The target is an excisionase from Lachnospiraceae.

Target sequence: MLNLSEANQIYANSFEDTMTLLTVEDAADILMVGKNRIYELLNQGKIKGMRIGKSTWRIPKISIYQYIQTQSAL

Starting binder: GPPYPYVFDQDNEGDAKLAFMVLESGENGDYEKPIEYLRKKSKDPEEYKKNVRRLIKVLKKLLKQLPPNSPQAKIVRKFIKILEKELQ

Computed backbone of the complex, before any changes:
């Protein structure tokens, strides 16, 4: 049984986990594709990404999930 | 350079997380959740205002990288306005 404080903590942890950032290698493993395909998807705007120091890609885990959903919609 | 609106430059991973937090919340119509997160993350009002200032800086950097009429730019401008009121 959760009190209000415990519920707020679980909510905060889940929200932060949703914004977990992946490397290109991690994203490639999840989508079962090569790294070059991840770069293509990023450059096409099909997955959300950010650069740290203009060179290192980080991809929010939720962006991969959202991409999978668009590919699986029937 | 990379395509926009979903490719952003930030100084560090923490700033990048903050930027995506705002964009995802705003895309869902939720302008309270990022404020609530900062309040819960902050131990006292002084730290809260420091974190608000950091987020404003992150969002202004993000805004420069967004097409001016994009949905994302509208979200970011709205959050900046809300956050600036938190400092008053």
């Amino acid at each position: 049984m959760l009190n209000l404080s415990e519920a707020n903590q679980i909510y905060a942890n889940s929200f932060e986990d949703t914004m977990t950032l992946l490397t290109v290698e991690d994203a490639a493993d999840i989508l079962m594709v090569g790294k070059n395909r991840i770069y293509e998807l990023l450059n096409q705007g099909k997955i959300k990404g950010m650069r740290i120091g203009k060179s290192t890609w980080r991809i929010p885990k939720i962006s991969i999930y959202q991409y999978i959903q668009t590919q699986s919609a029937l | 350079g990379p395509p926009y609106p979903y490719v952003f430059d930030q100084d560090n991973e923490g700033d990048a997380k903050l930027a995506f937090m705002v964009l995802e919340s705003g895309e869902n119509g939720d302008y309270e959740k990022p404020i609530e997160y900062l309040r819960k993350k902050s131990k006292d009002p002084e730290e809260y205002k420091k974190n608000v200032r950091r987020l404003i800086k992150v969002l202004k950097k993000l805004l420069k990288q967004l097409p001016p009429n994009s949905p994302q730019a509208k979200i970011v401008r709205k959050f900046i306005k809300i956050l600036e009121k938190e400092l008053q």

All structures and binding outcomes here were computed, and none was measured.

## Mutant 1

The changes were A16→G + K33→R. Predicted affinity fell sharply against the template, the best design so far, which here was the starting binder. A16, in the binder's first helix, had packed on target M50, and K33, in the second, on target F15. The mutant could not be placed reliably. Glycine may have cost both packing and helix stability.

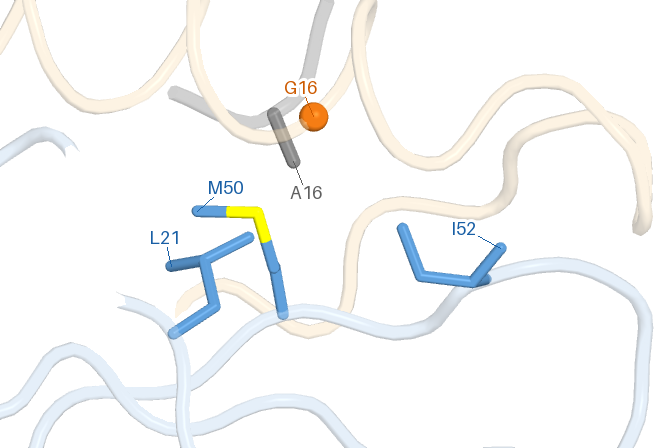
A16→G near target L21, M50 and I52, with the old side chain gray, the new one orange and target residues blue. In every panel, a dashed line is a polar contact in that particular model; the description keeps to bonds found in a majority of the models.

## Mutant 2

The binder bearing P2→Y + Y6→M underperformed the template in the prediction. In its opening loop, P2 had made no steady contact, while Y6 had packed on target K48 and hydrogen-bonded to G49, backbone to backbone. No dependable complex emerged to show which change mattered.

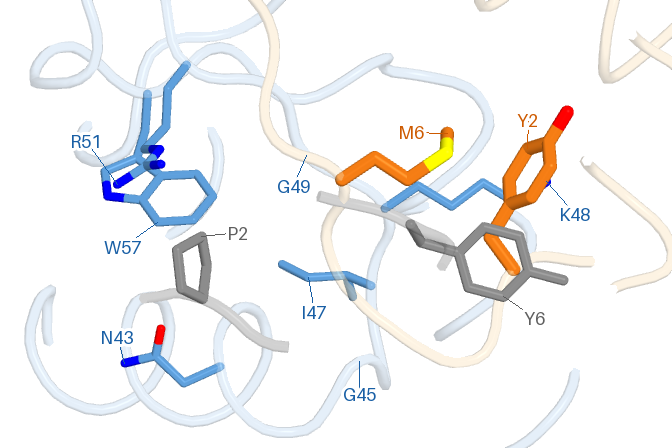
P2→Y + Y6→M, overlaid on the template's pose, near target G45, K48 and G49.

## Mutant 3

With A16→Y + K33→A, the binder was a far weaker predicted hit. Its position was uncertain, but tyrosine may have crowded target M50, while alanine offered little reach toward target F15.

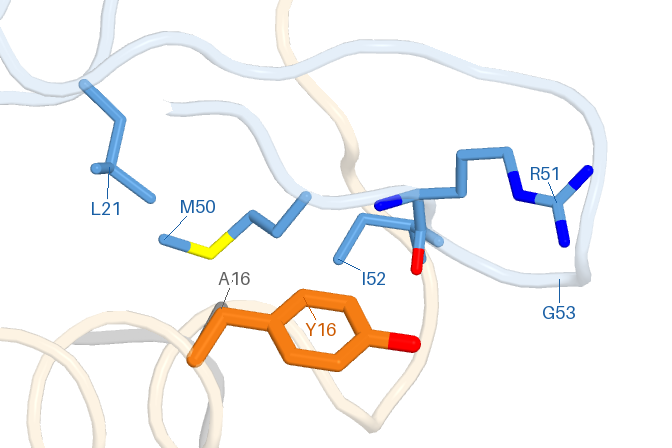
A16→Y, overlaid on the template's pose, near target L21, M50 and I52.

## Mutant 4

Next came E13→Q + F20→Y. Computed affinity worsened greatly, and no clear binding mode appeared. In the first helix, E13 had packed on target L21 and formed a salt bridge with R58, which neutral glutamine could not reproduce. F20 had packed on target M19, G49, M50 and P60, where an added hydroxyl may have fitted poorly.

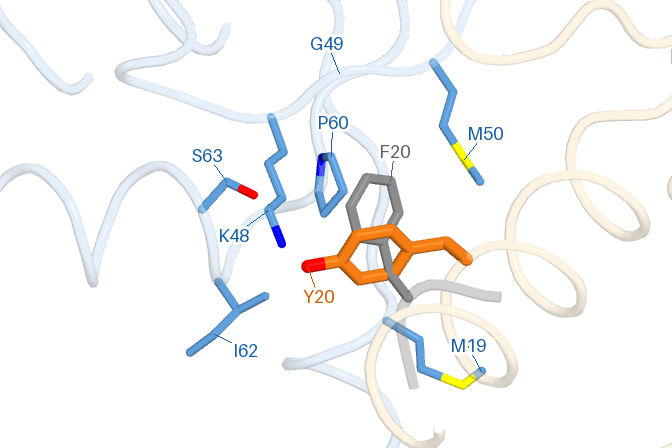
F20→Y near target M19, G49, M50 and P60.

## Mutant 5

The binder carrying E13→I + A16→F was predicted to fall far short of the template. Its placement was unresolved. Losing the charge facing target R58 and adding a ring beside target M50 were both plausible causes.

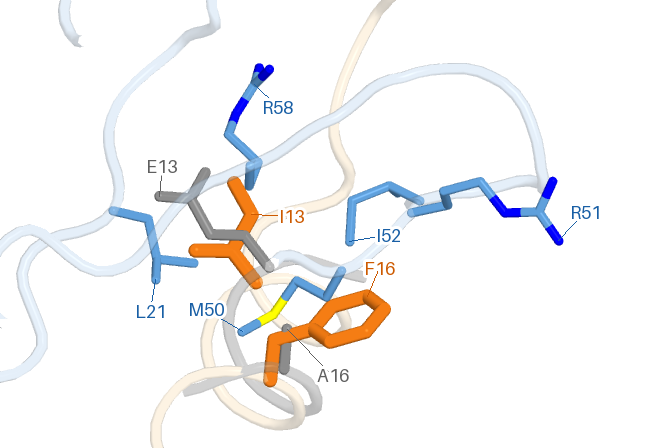
E13→I + A16→F, overlaid on the template's pose, near target L21, M50 and R58.

## Mutant 6

E13→K + E36→N gave a much weaker modelled hit, with no trustworthy pose. E36, in the second helix, had only grazed target Y11. The likelier cause was lysine, which would turn attraction to target R58 into repulsion.

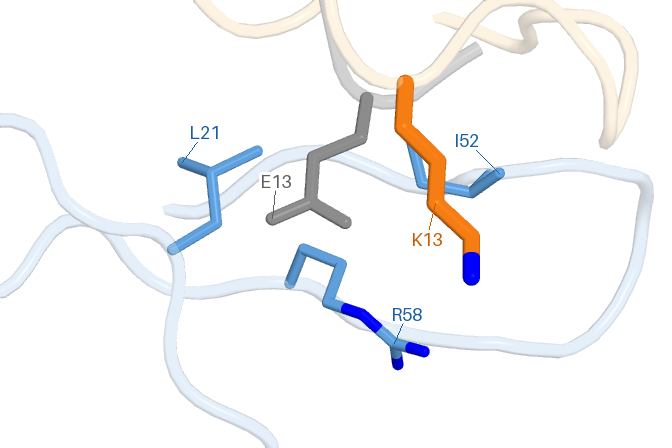
E13→K near target L21, I52 and R58.

## Mutant 7

After Y6→E + D9→E, predicted affinity worsened. D9, on the binder's strand, had packed against target R51 and formed a salt bridge with it. Glutamate kept that charge at greater length, while position 6 lost its ring beside target K48. The model was too uncertain to separate these effects.

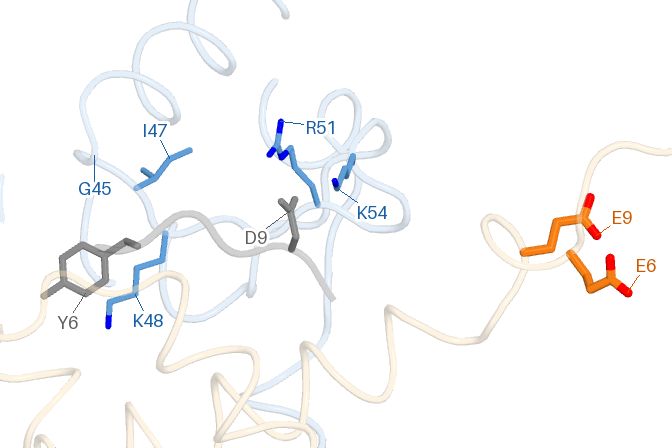
Y6→E + D9→E, overlaid on the template's pose, near target K48 and R51.

## Mutant 8

The binder bearing A16→F + K17→A greatly underperformed the template in the modelling and found no convincing pose. K17, in the first helix, had packed on target L21. Alanine probably gave up that contact, while phenylalanine again risked crowding target M50.

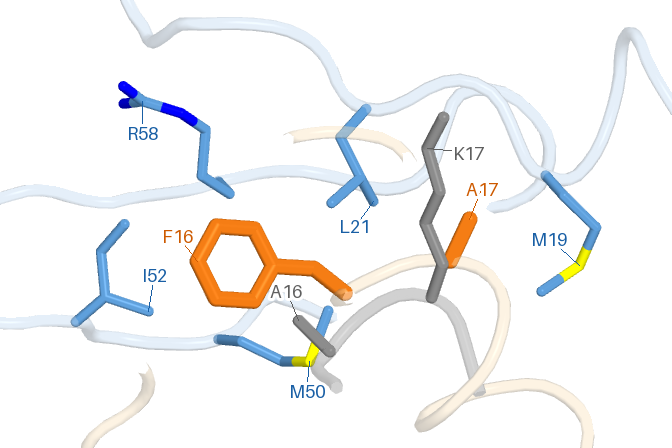
A16→F + K17→A near target M19, L21 and M50.

## Mutant 9

With E13→M + F20→I, the binder was a far weaker computed hit and could not be positioned with confidence. Methionine could not form the salt bridge to target R58, and β-branched isoleucine may have had the wrong shape for target M50 and P60.

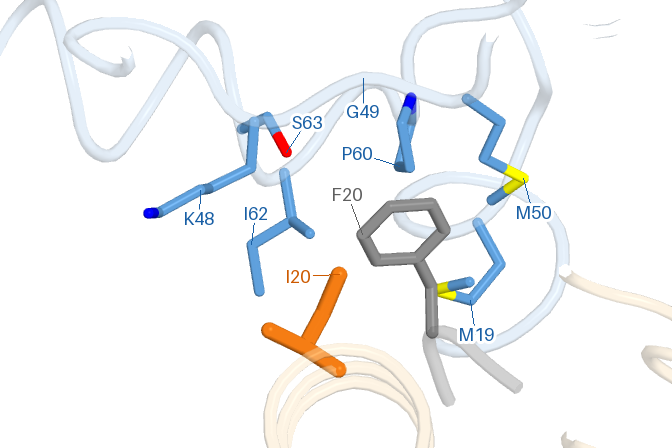
F20→I near target M19, M50 and P60.

## Mutant 10

The changes were N12→W + K17→F. Predicted affinity dropped steeply. N12, in the loop before the first helix, had only brushed target I52, and K17 had rested on target L21. The two rings may have been hard to accommodate, though no reliable structure showed this.

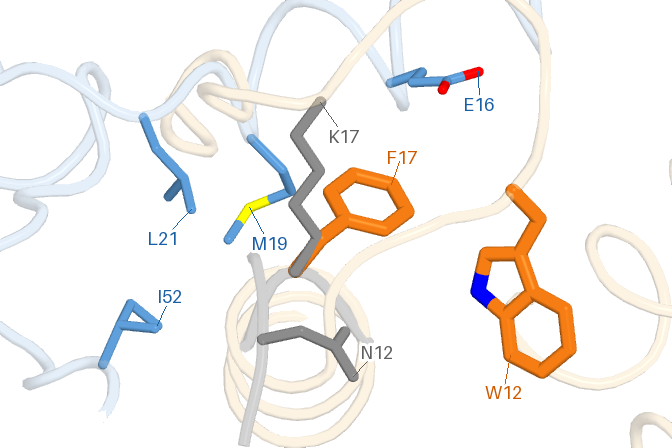
N12→W + K17→F, overlaid on the template's pose, near target M19, L21 and I52.

## Mutant 11

The binder with E13→K + S25→R was predicted to perform far below the template, and its pose was unsettled. S25, in the first helix, had made only slight contact with target F15. Every replacement of E13 had accompanied a large loss, suggesting that target R58 needed an acidic partner, although none was tested alone.

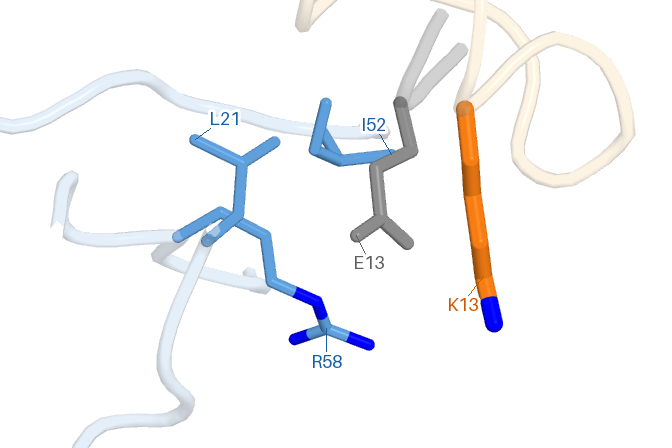
E13→K near target L21, I52 and R58.

## Mutant 12

D9→R + Q10→Y gave a stronger predicted hit and became the template. Y10 kept the backbone hydrogen bond that Q10 had made with target R51, added one with G53, and packed on M50 and I52. R9 gave up the salt bridge and put like charge near target R51, yet still packed on it and hydrogen-bonded to the G53 backbone. Longer strand pairing and hydrophobic cover plausibly outweighed the repulsion, though neither change was isolated.

Elsewhere, binder F20 gained target I62 but lost G49, and E36 engaged target Y11. Binder A16 and E24 lost contact with target M50 and Q66, respectively.

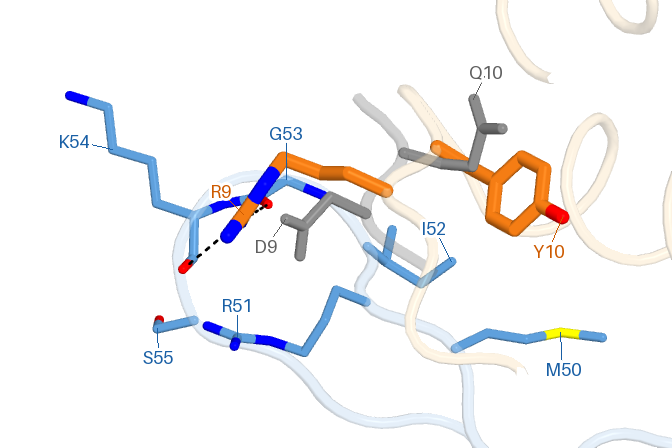
D9→R + Q10→Y near target M50, R51, I52 and G53.

## Mutant 13

Next came Y10→N + E24→K. Computed affinity worsened greatly, leaving no credible pose. Asparagine removed the ring covering target M50 and I52, and lysine reversed a first-helix charge that had paired with target K48. Either could have caused the loss.

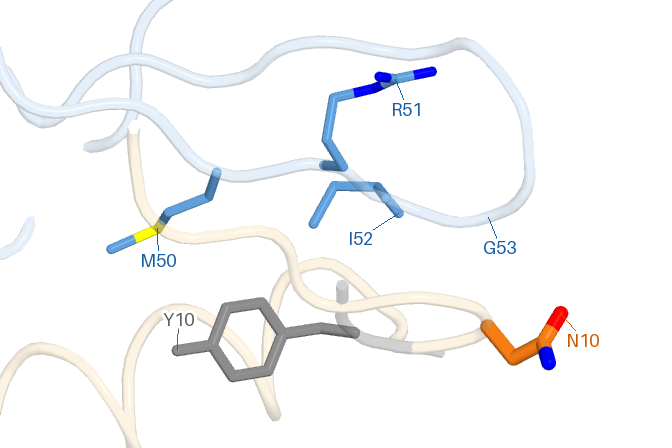
Y10→N, overlaid on the template's pose, near target M50, R51 and I52.

## Mutant 14

The binder bearing F20→Q + L23→M far outperformed the template in the prediction and replaced it. Q20 gave up the ring's contacts with target M19 and I62, kept those with M50 and P60, and added a hydrogen bond to K48. Position 23, also in the first helix, went from no steady contact to grazing target K48.

Binder Y4 now packed on target G45 and K46 and formed a backbone hydrogen bond with G45. The salt bridges from binder E24 and E27 to target K48 disappeared, as did E36's hydrogen bond to target Y11. Glutamine may have suited this partly polar site and let the opening loop settle, although M23 could have contributed.

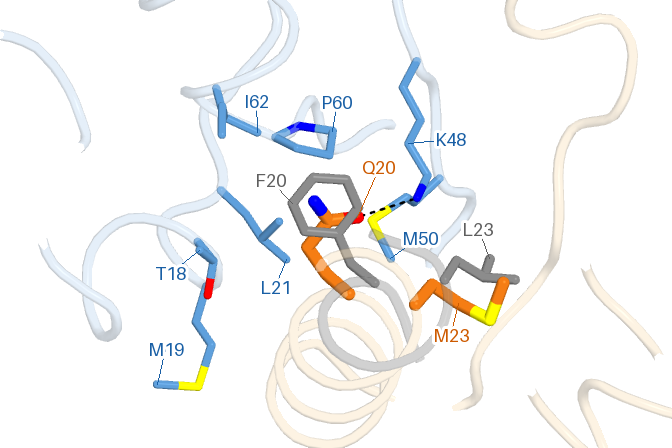
F20→Q + L23→M near target K48, M50 and P60.

## Mutant 15

With P3→A + K17→Y, the binder was a much weaker modelled hit. P3 had packed on target K46, whereas alanine only skimmed Q44 and G45. Y17 kept lysine's contact with target M19 but lost L21. Binder Q20 gained target T18 and M19, but P2 and Y4 lost packing around target G45 and K46, suggesting that proline had helped hold the loop.

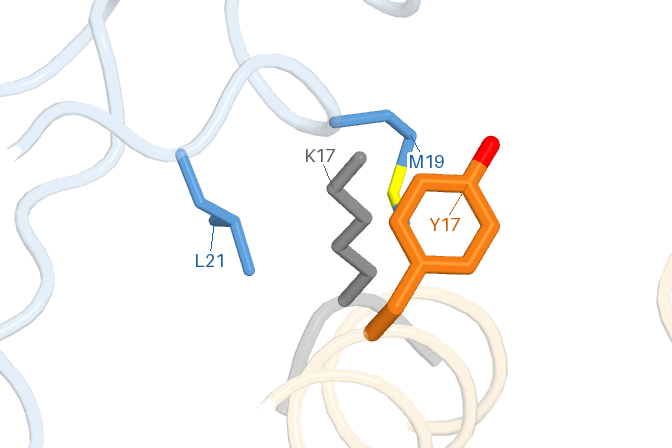
K17→Y near target M19 and L21.

## Mutant 16

The changes were K17→L + Q20→F. Predicted affinity fell sharply. L17 still packed on target M19 and L21. F20 regained target I62 but lost the hydrogen bond to K48, which paired with binder E24 again. Binder P3 and Y4 left target K46. This partial reversal of mutant 14 supported a role for Q20, though leucine may have shared the blame.

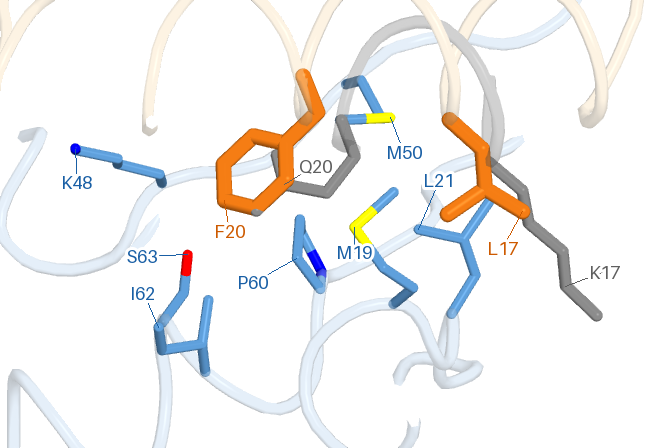
K17→L + Q20→F near target M19, L21, K48 and M50.

## Mutant 17

The binder carrying R9→Q + Q20→Y was predicted to trail the template by far. Q9 still hydrogen-bonded to the target G53 backbone but lost arginine's bond to the K54 backbone and its packing on R51. Y20 packed on target M19, M50 and P60 without bonding to K48. Again the binder's E24 salt bridge returned while its opening loop lost packing, hinting that the loop depended on Q20.

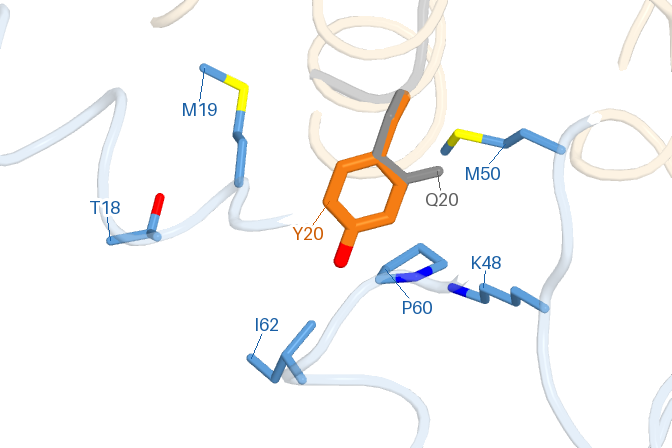
Q20→Y near target M19, K48, M50 and P60, with the template overlaid on the new pose.

## Mutant 18

R9→D + Y10→G gave a far weaker computed hit with no well-defined placement. Aspartate restored a charge complementary to target R51, but this did not rescue the mutant. Glycine removed the packing on target M50 and I52 and probably loosened the binder's strand.

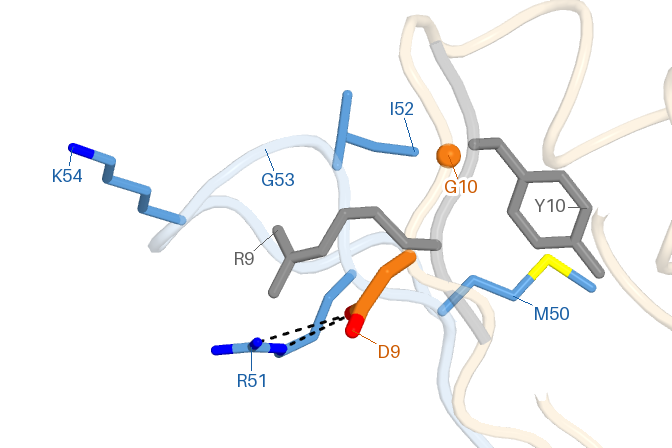
R9→D + Y10→G near target M50, R51, I52 and G53.

## Mutant 19

After V7→Y + Y37→W, predicted affinity worsened greatly. In the opening loop, Y7 kept valine's contacts with target R51 and W57 but lost M50. In the second helix, W37 packed on target F15 and M19, as tyrosine had. Binder P2, P3 and Y4 lost contacts with target G45 or K46, so the added bulk may have displaced the loop.

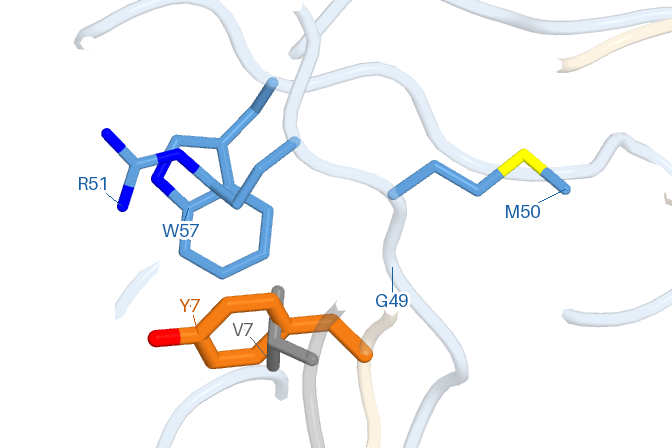
V7→Y near target M50, R51 and W57.

## What the predictions favored

The best design was mutant 14, carrying D9→R + Q10→Y + F20→Q + L23→M. It had a confidently modelled interface and was predicted to bind far better than the starting binder.

Final sequence: GPPYPYVFRYDNEGDAKLAQMVMESGENGDYEKPIEYLRKKSKDPEEYKKNVRRLIKVLKKLLKQLPPNSPQAKIVRKFIKILEKELQ

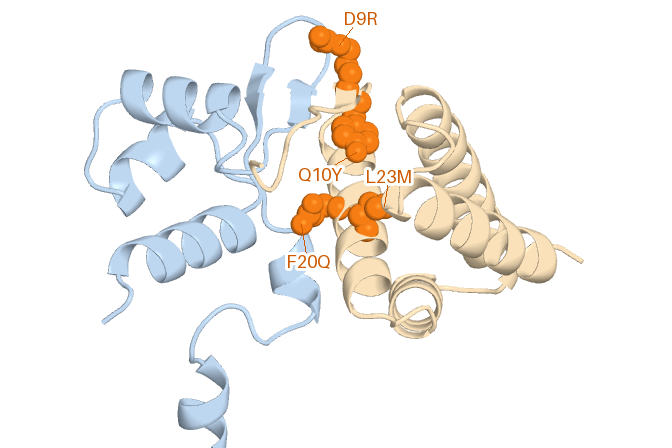
The final complex, with the target pale blue, the binder pale orange and side chains differing from the start as orange spheres.

The predictions favored a binder strand at positions 8–10 paired with target R51 and G53, with an aromatic Y10 over M50 and I52 and a long R9 reaching the G53–K54 backbone. Ahead of it, binder P2, P3 and Y4 lay along target G45–K48, and compact V7 met target M50, R51 and W57.

In the first helix, they favored acidic E13 opposite target R58, small A16 against M50, K17 across M19 and L21, and polar Q20 bonding to K48. Binder M21, K33, P34 and Y37 covered target F15.

Changes to avoid, each tested only in a pair, included removing the charge at 13, resizing 16, replacing K17, shrinking 10, putting a ring at 7 or 20, and loosening the opening loop. Salt bridges to target K48 and R51 appeared dispensable, since the best predicted binder had neither.